# Weighing swaps in a nanobody against MsrA

The target is bacterial peptide methionine sulfoxide reductase MsrA: MNEEVSVLAGGCFWGLEYLLSELSGVMKTEVGYLSGELENPKYEDVKTGRSGHVESVRARFNVDILSYSELLDYFFSIHDPTTYMRQMNDIGSQYRSVIFYMDDRQRMDALKAVDRAYKNWGKKIVTEIAPFKIFWLAEEYHQKYLIKNPGGYNCHYIRKF

The starting binder is a 122-residue nanobody: QWQLVESGGGLVQAGGSLRLSCTASGFSVRYVPMGWYRQTAGNEREWVAFIYPGGATNYADSVKGRFTISRDNAKNTVYLQMNSLKPEDTAVYYCAAKVIHVRFGLTERDYWGQGTPVTVSS

Backbone model:
Amino acid sequence: MNEEVSVLAGGCFWGLEYLLSELSGVMKTEVGYLSGELENPKYEDVKTGRSGHVESVRARFNVDILSYSELLDYFFSIHDPTTYMRQMNDIGSQYRSVIFYMDDRQRMDALKAVDRAYKNWGKKIVTEIAPFKIFWLAEEYHQKYLIKNPGGYNCHYIRKF
Amino acid sequence: QWQLVESGGGLVQAGGSLRLSCTASGFSVRYVPMGWYRQTAGNEREWVAFIYPGGATNYADSVKGRFTISRDNAKNTVYLQMNSLKPEDTAVYYCAAKVIHVRFGLTERDYWGQGTPVTVSS
Repeated sequence: MNEEVSVLAGGCFWGLEYLLSELSGVMKTEVGYLSGELENPKYEDVKTGRSGHVESVRARFNVDILSYSELLDYFFSIHDPTTYMRQMNDIGSQYRSVIFYMDDRQRMDALKAVDRAYKNWGKKIVTEIAPFKIFWLAEEYHQKYLIKNPGGYNCHYIRKF
Repeated sequence: QWQLVESGGGLVQAGGSLRLSCTASGFSVRYVPMGWYRQTAGNEREWVAFIYPGGATNYADSVKGRFTISRDNAKNTVYLQMNSLKPEDTAVYYCAAKVIHVRFGLTERDYWGQGTPVTVSS
């Protein structure tokens, strides 16, 4: 099986994980924290907005069905990438939009995806494009939260352009 | 063409068991959220259970502990094992696939089987 991994941030990771898990070709998702300096972060550290960490989803997907570029276009359709340090009603640096690239090809694809997203949104895309370094798994309670709790808090939805 | 074909419905006494099968064609069940809904006459379809590509499952409260959803990727089939059946489980059961594609433009579609009737007698 030909597989690739992405790490994306775009608001509360509950809703982001749920919508990523619904995309054909996505095989596995995990939620976590990264980008801050604090080692072994916990949700209580990250929710302050002062850790530098961002709520993120790591997704494994089959590239024969879904390319990284297609995944990024979907990513830009399921969250608002135009609002600085927030997602809808979730305000804080932990909710910022970030693409964490694994290699130069992912970086180049991300730059192109931002350009396509600008055409759809008609506004400046504030998504950061940063190198991936380390992914800190979030607590088991957070994993697949909206699958486990369908009525839970969710501010994510699919937009059509 | 994407199709879902249910089987395994029938008449069963209360307390009994049935296993429903849903075989997919045109796509792999491995990469698509799949599940079951049920419908009684005059009512809207009710969600029963779903299984996601990573293996996570969820269930309606009315069936938790009695029903188990599973998937066999080699047979491209999703199962609903229904145990400890009650008369209120009587319904037509529909297999569903929730499909989101992006390759040729974003599309969202729900695919449905024809339904398989289940009758639980008291």

The site includes target residues Y18 and S21 to T29, a patch running from N62 to Y74, and K144, I147 and I158 to K160. All three of the nanobody's binding loops, CDR1, CDR2 and CDR3, touch it. Numbering is sequential along each chain and follows no antibody scheme.

The structures and binding changes here are computed predictions, not measurements. Every swap is made in the binder, starting from the running best.

## Design 1: F104→G

Is F104→G predicted to favour binding or disfavour it?

Result: Neither, it seems. This CDR3 position makes no lasting target contact with or without its ring, which may be why the ring is dispensable. Elsewhere, binder H101 gains contact with target S24, while binder Y31 and Y52 lose theirs with target G25 and Y18, respectively. The start remains the running best.

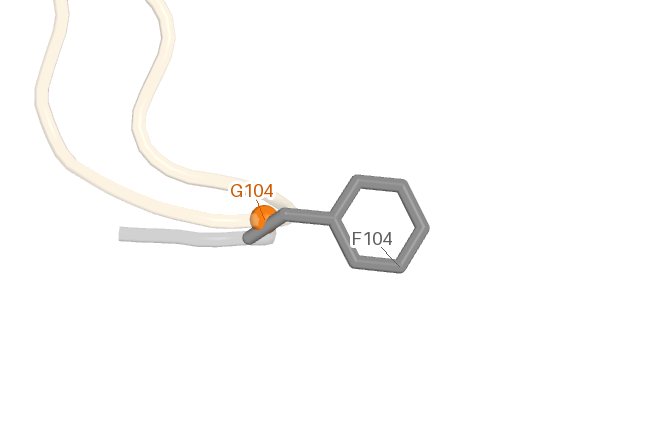
F104→G, with the old side chain gray and the new residue orange; target residues, blue in other close-ups, are too distant to appear. Throughout, dashed lines are the polar contacts of just the one model drawn; the text counts only contacts that most of the models share.

## Design 2: H101→T and V102→M

Should the variant with H101→T and V102→M be considered a downgrade from the running best?

Result: No, it is a large predicted upgrade. In CDR3, H101 only grazes target S24, and T101 only grazes target L23 and S24. Binder V102 rests against target L23, E70 and Y74, whereas M102 lies along target E70, D73 and Y74. A long, flexible side chain plausibly suits this helix face, but the swaps arrive together, so neither can take sole credit. Both are carried forward.

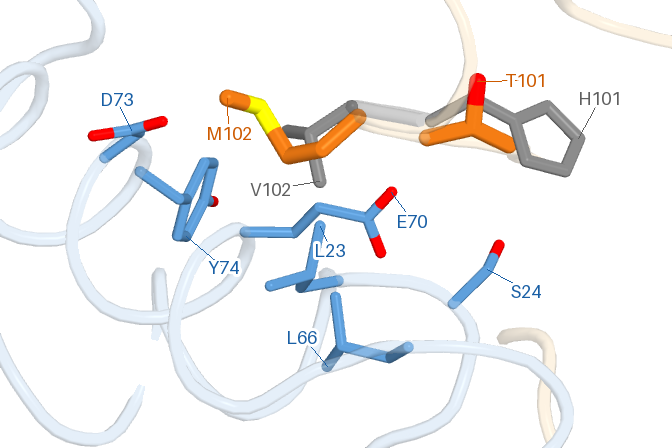
H101→T and V102→M beside target L23, S24, E70, D73 and Y74.

## Design 3: E108→D

Claim: the E108→D variant and the running best are predicted to bind about equally. True or false?

Result: False; the variant is predicted to bind worse. E108 in CDR3 forms a salt bridge with target K160. Aspartate has the same charge but is one carbon shorter, and it loses the bridge and merely brushes target I158. Reach appears to matter here, and E108 stays.

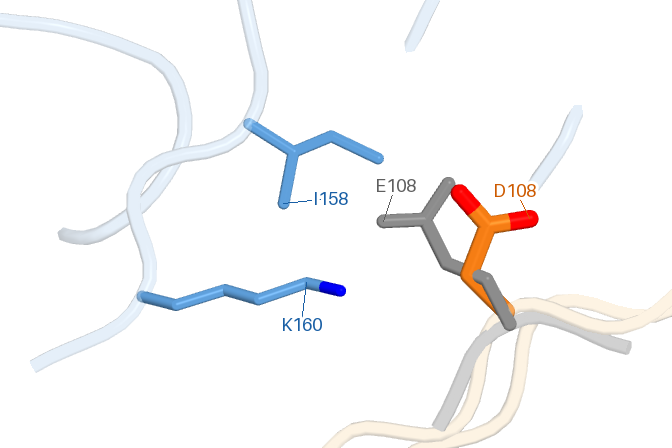
E108→D with target I158 and K160.

## Design 4: G54→I

Is G54→I an upgrade?

Result: Yes, a predicted upgrade. G54 in CDR2 makes a backbone-to-backbone hydrogen bond with target M27. Isoleucine gives that up but nestles among target S21, M27, K28, K144 and I147. Its shape probably fits a space between these two stretches of the target that glycine leaves empty. I54 joins the running best.

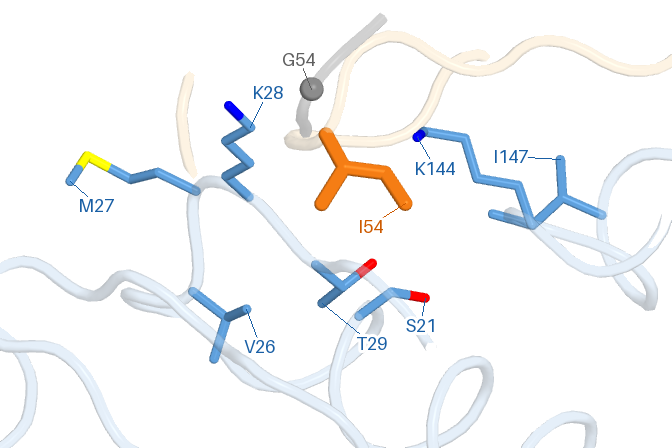
G54→I among target S21, M27, K28, K144 and I147.

## Design 5: M102→N

Is M102→N expected to favour binding or disfavour it?

Result: It strongly disfavours predicted binding. Methionine's packing against target E70, D73 and Y74 gives way to a hydrogen bond with the backbone of E70. The shorter, polar amide apparently cannot make up for the helix surface it leaves uncovered. M102 stays.

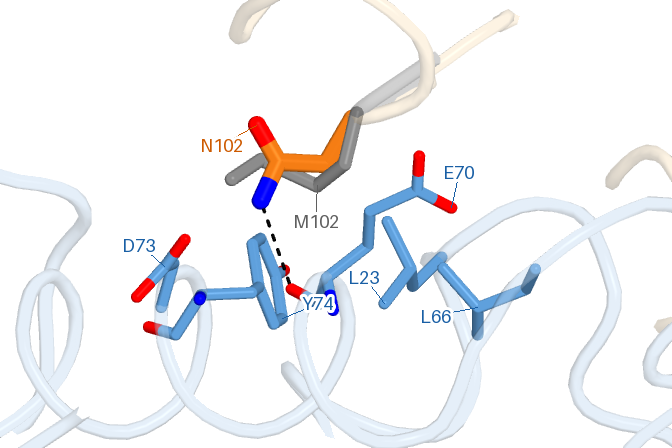
M102→N near target E70, D73 and Y74.

## Design 6: Y52→E

Should the Y52→E variant count as a downgrade?

Result: Yes, a large predicted downgrade. Y52 in CDR2 sits against target Y18 and I147 and hydrogen-bonds to Y18. The variant cannot be placed reliably on the target, so its contacts are unknown. One reasonable inference is that a charged carboxylate is a poor substitute for a ring on this largely nonpolar patch. Y52 is kept.

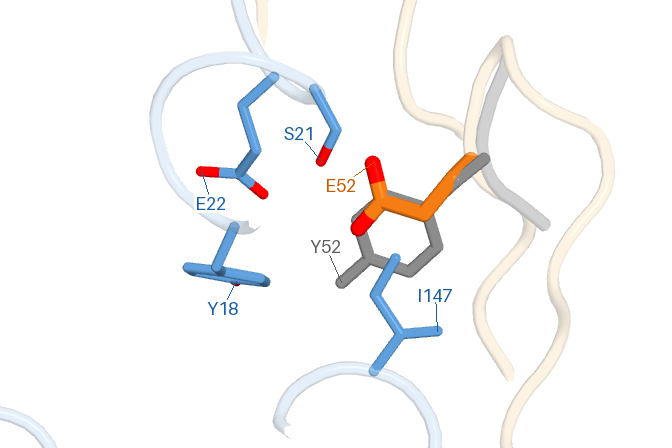
Y52→E with target Y18, S21, E22 and I147.

## Design 7: M102→Y

Claim: M102→Y leaves predicted binding about the same. True or false?

Result: False; modelled binding is weaker. Tyrosine still meets target D73 and Y74 but lacks methionine's contact with target E70. A rigid ring may follow the helix less closely than a flexible chain does. The running best keeps M102.

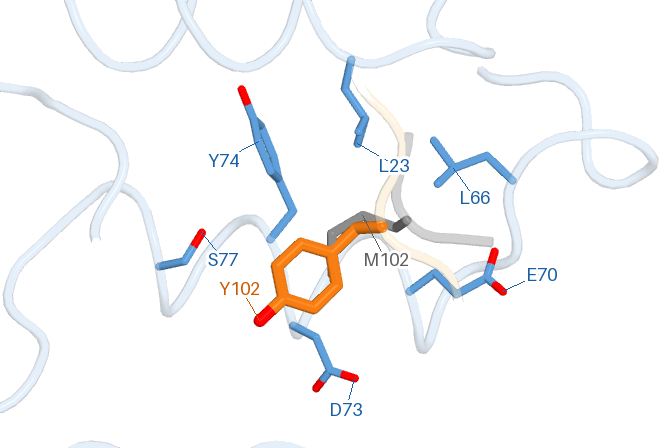
M102→Y beside target E70, D73, Y74 and S77.

## Design 8: N58→K

Is N58→K an upgrade?

Result: No, more of a sidegrade in the prediction. N58 in CDR2 touches target I147 and P150 and hydrogen-bonds to the I147 backbone. Lysine retains only the packing against I147, which suggests that the other contacts contribute little. The swap is not carried forward.

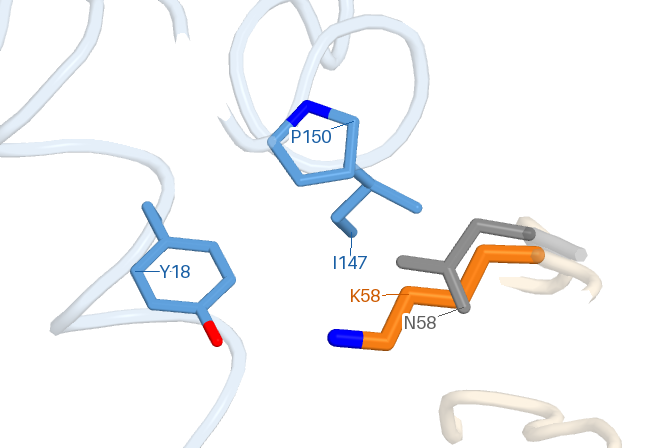
N58→K with target Y18, I147 and P150.

## Design 9: E108→M

Does E108→M favour predicted binding or disfavour it?

Result: It favours it. The salt bridge to target K160 disappears, and methionine instead lies against target I158 and K160. Lysine has a long hydrocarbon stem, and covering it along with the nearby isoleucine may be worth more than a charge pair that competes with water. M108 enters the running best.

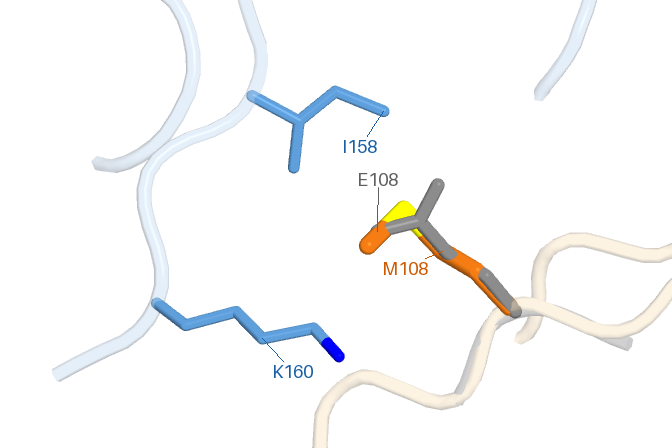
E108→M beside target I158 and K160.

## Design 10: I100→W

Would the I100→W variant be a downgrade from the running best?

Result: Yes, a predicted downgrade. Tryptophan preserves this CDR3 position's packing against target E22 and L23 and its backbone hydrogen bonds with target S24, and it also reaches target I158. Elsewhere, binder Y31 gains a backbone hydrogen bond with target G25, binder Y52 moves its hydrogen bond from target Y18 to E22 and leans on E22, and binder M108 loses target K160. The bulky ring may unsettle the wider fit, though the contacts show no single cause. I100 stays.

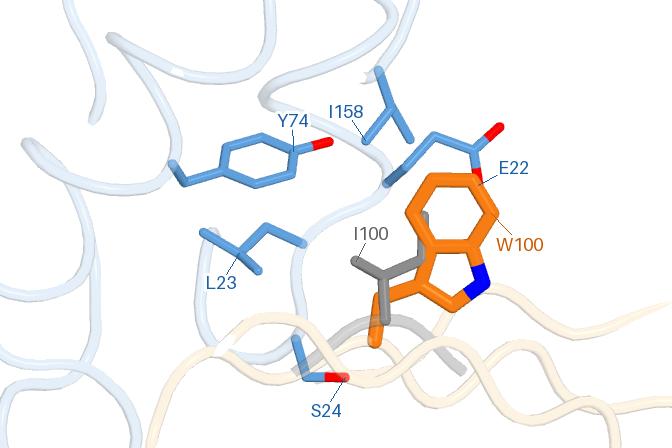
I100→W among target E22, L23, S24, Y74 and I158.

## Design 11: I54→D

Claim: the I54→D variant and the running best are expected to bind about equally. True or false?

Result: True, about equally in the model. Aspartate loses isoleucine's packing against target S21, M27 and I147 but still touches target K28 and K144. It adds a salt bridge to K144 and restores the backbone hydrogen bond with M27, so polar gains seem to offset lost packing. Binder Y31 also gains a backbone hydrogen bond with target G25, while binder Y52 loses its bond to target Y18. I54 is retained.

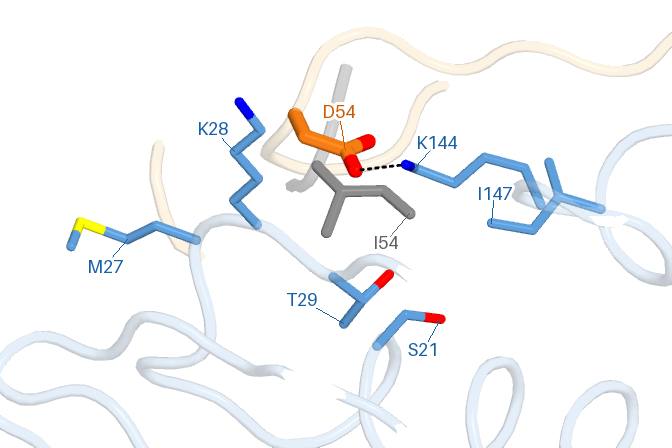
I54→D with target S21, M27, K28, K144 and I147.

## Design 12: I54→L

Is I54→L an upgrade?

Result: No, a large predicted downgrade. Leucine keeps contact with target M27, K28 and K144 and picks up T29, but loses S21 and I147. It branches farther from the backbone than isoleucine and perhaps fits poorly, with none of aspartate's polar compensation. Binder Y52 also loses its hydrogen bond to target Y18, but that happens with D54 at no overall cost. I54 stays.

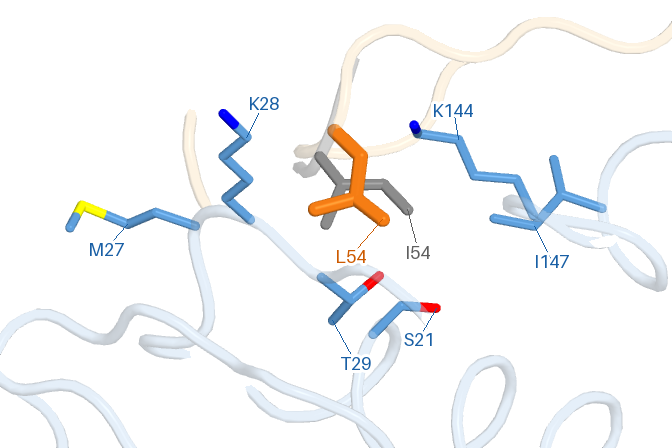
I54→L among target S21, M27, K28, T29, K144 and I147.

## Design 13: Y52→F

Is Y52→F predicted to favour binding or disfavour it?

Result: Neither, it seems. Removing the hydroxyl ends the hydrogen bond to target Y18, while the ring still rests on target Y18 and I147. Taken with the glutamate variant, this points to the ring as the useful part. The running best keeps Y52.

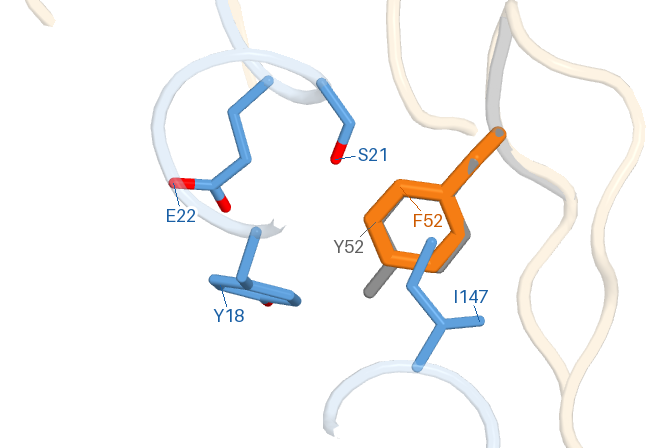
Y52→F beside target Y18, S21, E22 and I147.

## Design 14: P53→T

Should the P53→T variant be considered a downgrade?

Result: Yes, a predicted downgrade. P53 in CDR2 only skims target S21, V26 and M27, whereas threonine hydrogen-bonds to the backbones of S21 and V26. Binder L106 gains contact with target K160, and binder I54 loses target I147. Proline restricts the backbone, so its value may lie in shaping the loop. P53 stays.

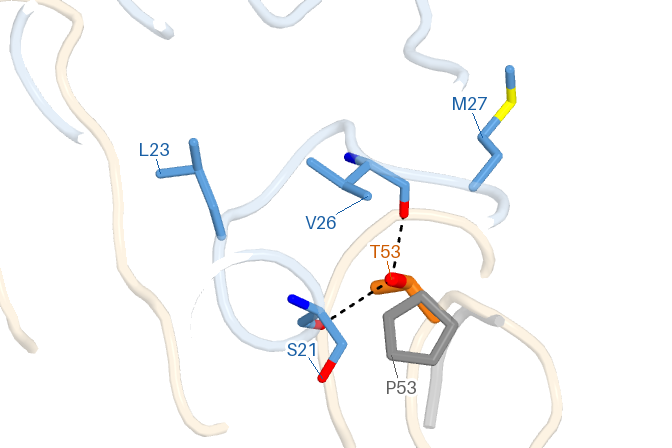
P53→T with target S21, L23, V26 and M27.

## Design 15: P53→N

Claim: the P53→N variant roughly matches the running best in predicted binding. True or false?

Result: False; it is predicted to bind worse. Asparagine replaces proline's light contacts with hydrogen bonds to the backbones of target S21, L23 and V26. Those contacts do not explain the decline, although a loss of loop rigidity would fit both swaps here. P53 is kept.

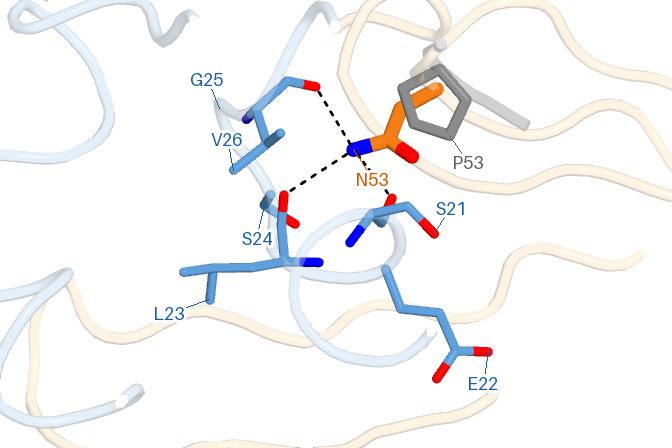
P53→N alongside target S21 to V26.

## Design 16: A56→I

Is A56→I an upgrade?

Result: No, a large predicted downgrade. A56 in CDR2 sits against target K144 and I147. Isoleucine keeps both and adds target K148, while binder Y52 loses its packing and hydrogen bond with target Y18. The extra bulk may push CDR2 out of position. The Y52 losses alone are an incomplete explanation, since F104→G brings them too without a penalty. A56 stays.

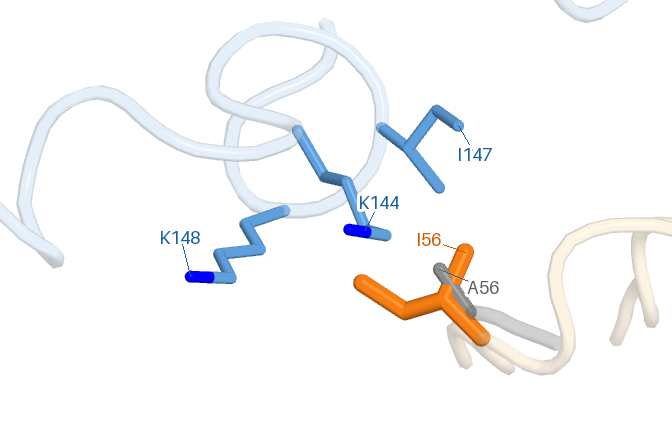
A56→I near target K144, I147 and K148.

## The overall best and what this target wants

The overall best is design 9: QWQLVESGGGLVQAGGSLRLSCTASGFSVRYVPMGWYRQTAGNEREWVAFIYPIGATNYADSVKGRFTISRDNAKNTVYLQMNSLKPEDTAVYYCAAKVITMRFGLTMRDYWGQGTPVTVSS

It carries G54→I, H101→T, V102→M and E108→M. It is predicted to bind far better than the start, and its interface is modelled with confidence.

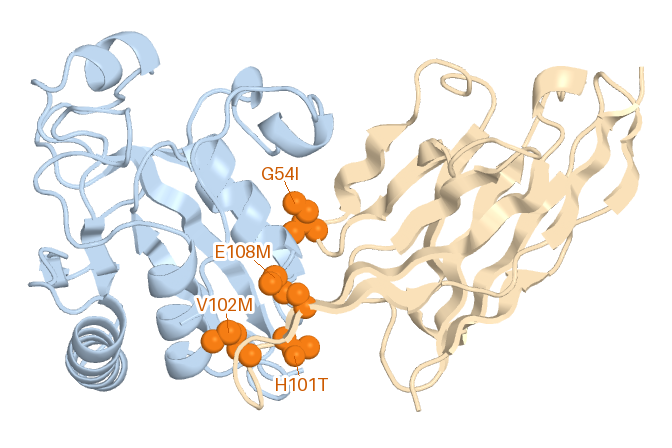
The final complex, with the target pale blue, the binder pale orange and the side chains that differ from the start as orange spheres.

In the binder's CDR3, the predictions favour long, flexible, nonpolar side chains at two positions: M102 along target E70, D73 and Y74, and M108 against target I158 and K160. Isoleucine is preferred to tryptophan at binder position 100, whose backbone bonds to target S24, and the ring at binder position 104 appears optional.

In CDR2, they favour an aromatic ring at 52 against target Y18 and I147, proline at 53 and a small residue at 56. Position 54 takes either isoleucine for packing or aspartate for pairing with target K144, and position 58 tolerates lysine. Binder R30, Y31, P33, R103 and L106 also form part of the interface, with R103 making a salt bridge to target E70, but no design tests them.

The predictions argue against the short polar residues N102 and D108 in the binder, against added bulk at 56, 100 or 102, and against glutamate at 52 or leucine at 54. Extra hydrogen bonds need not help, as position 53 shows, and a swap that looks conservative can carry a large predicted cost.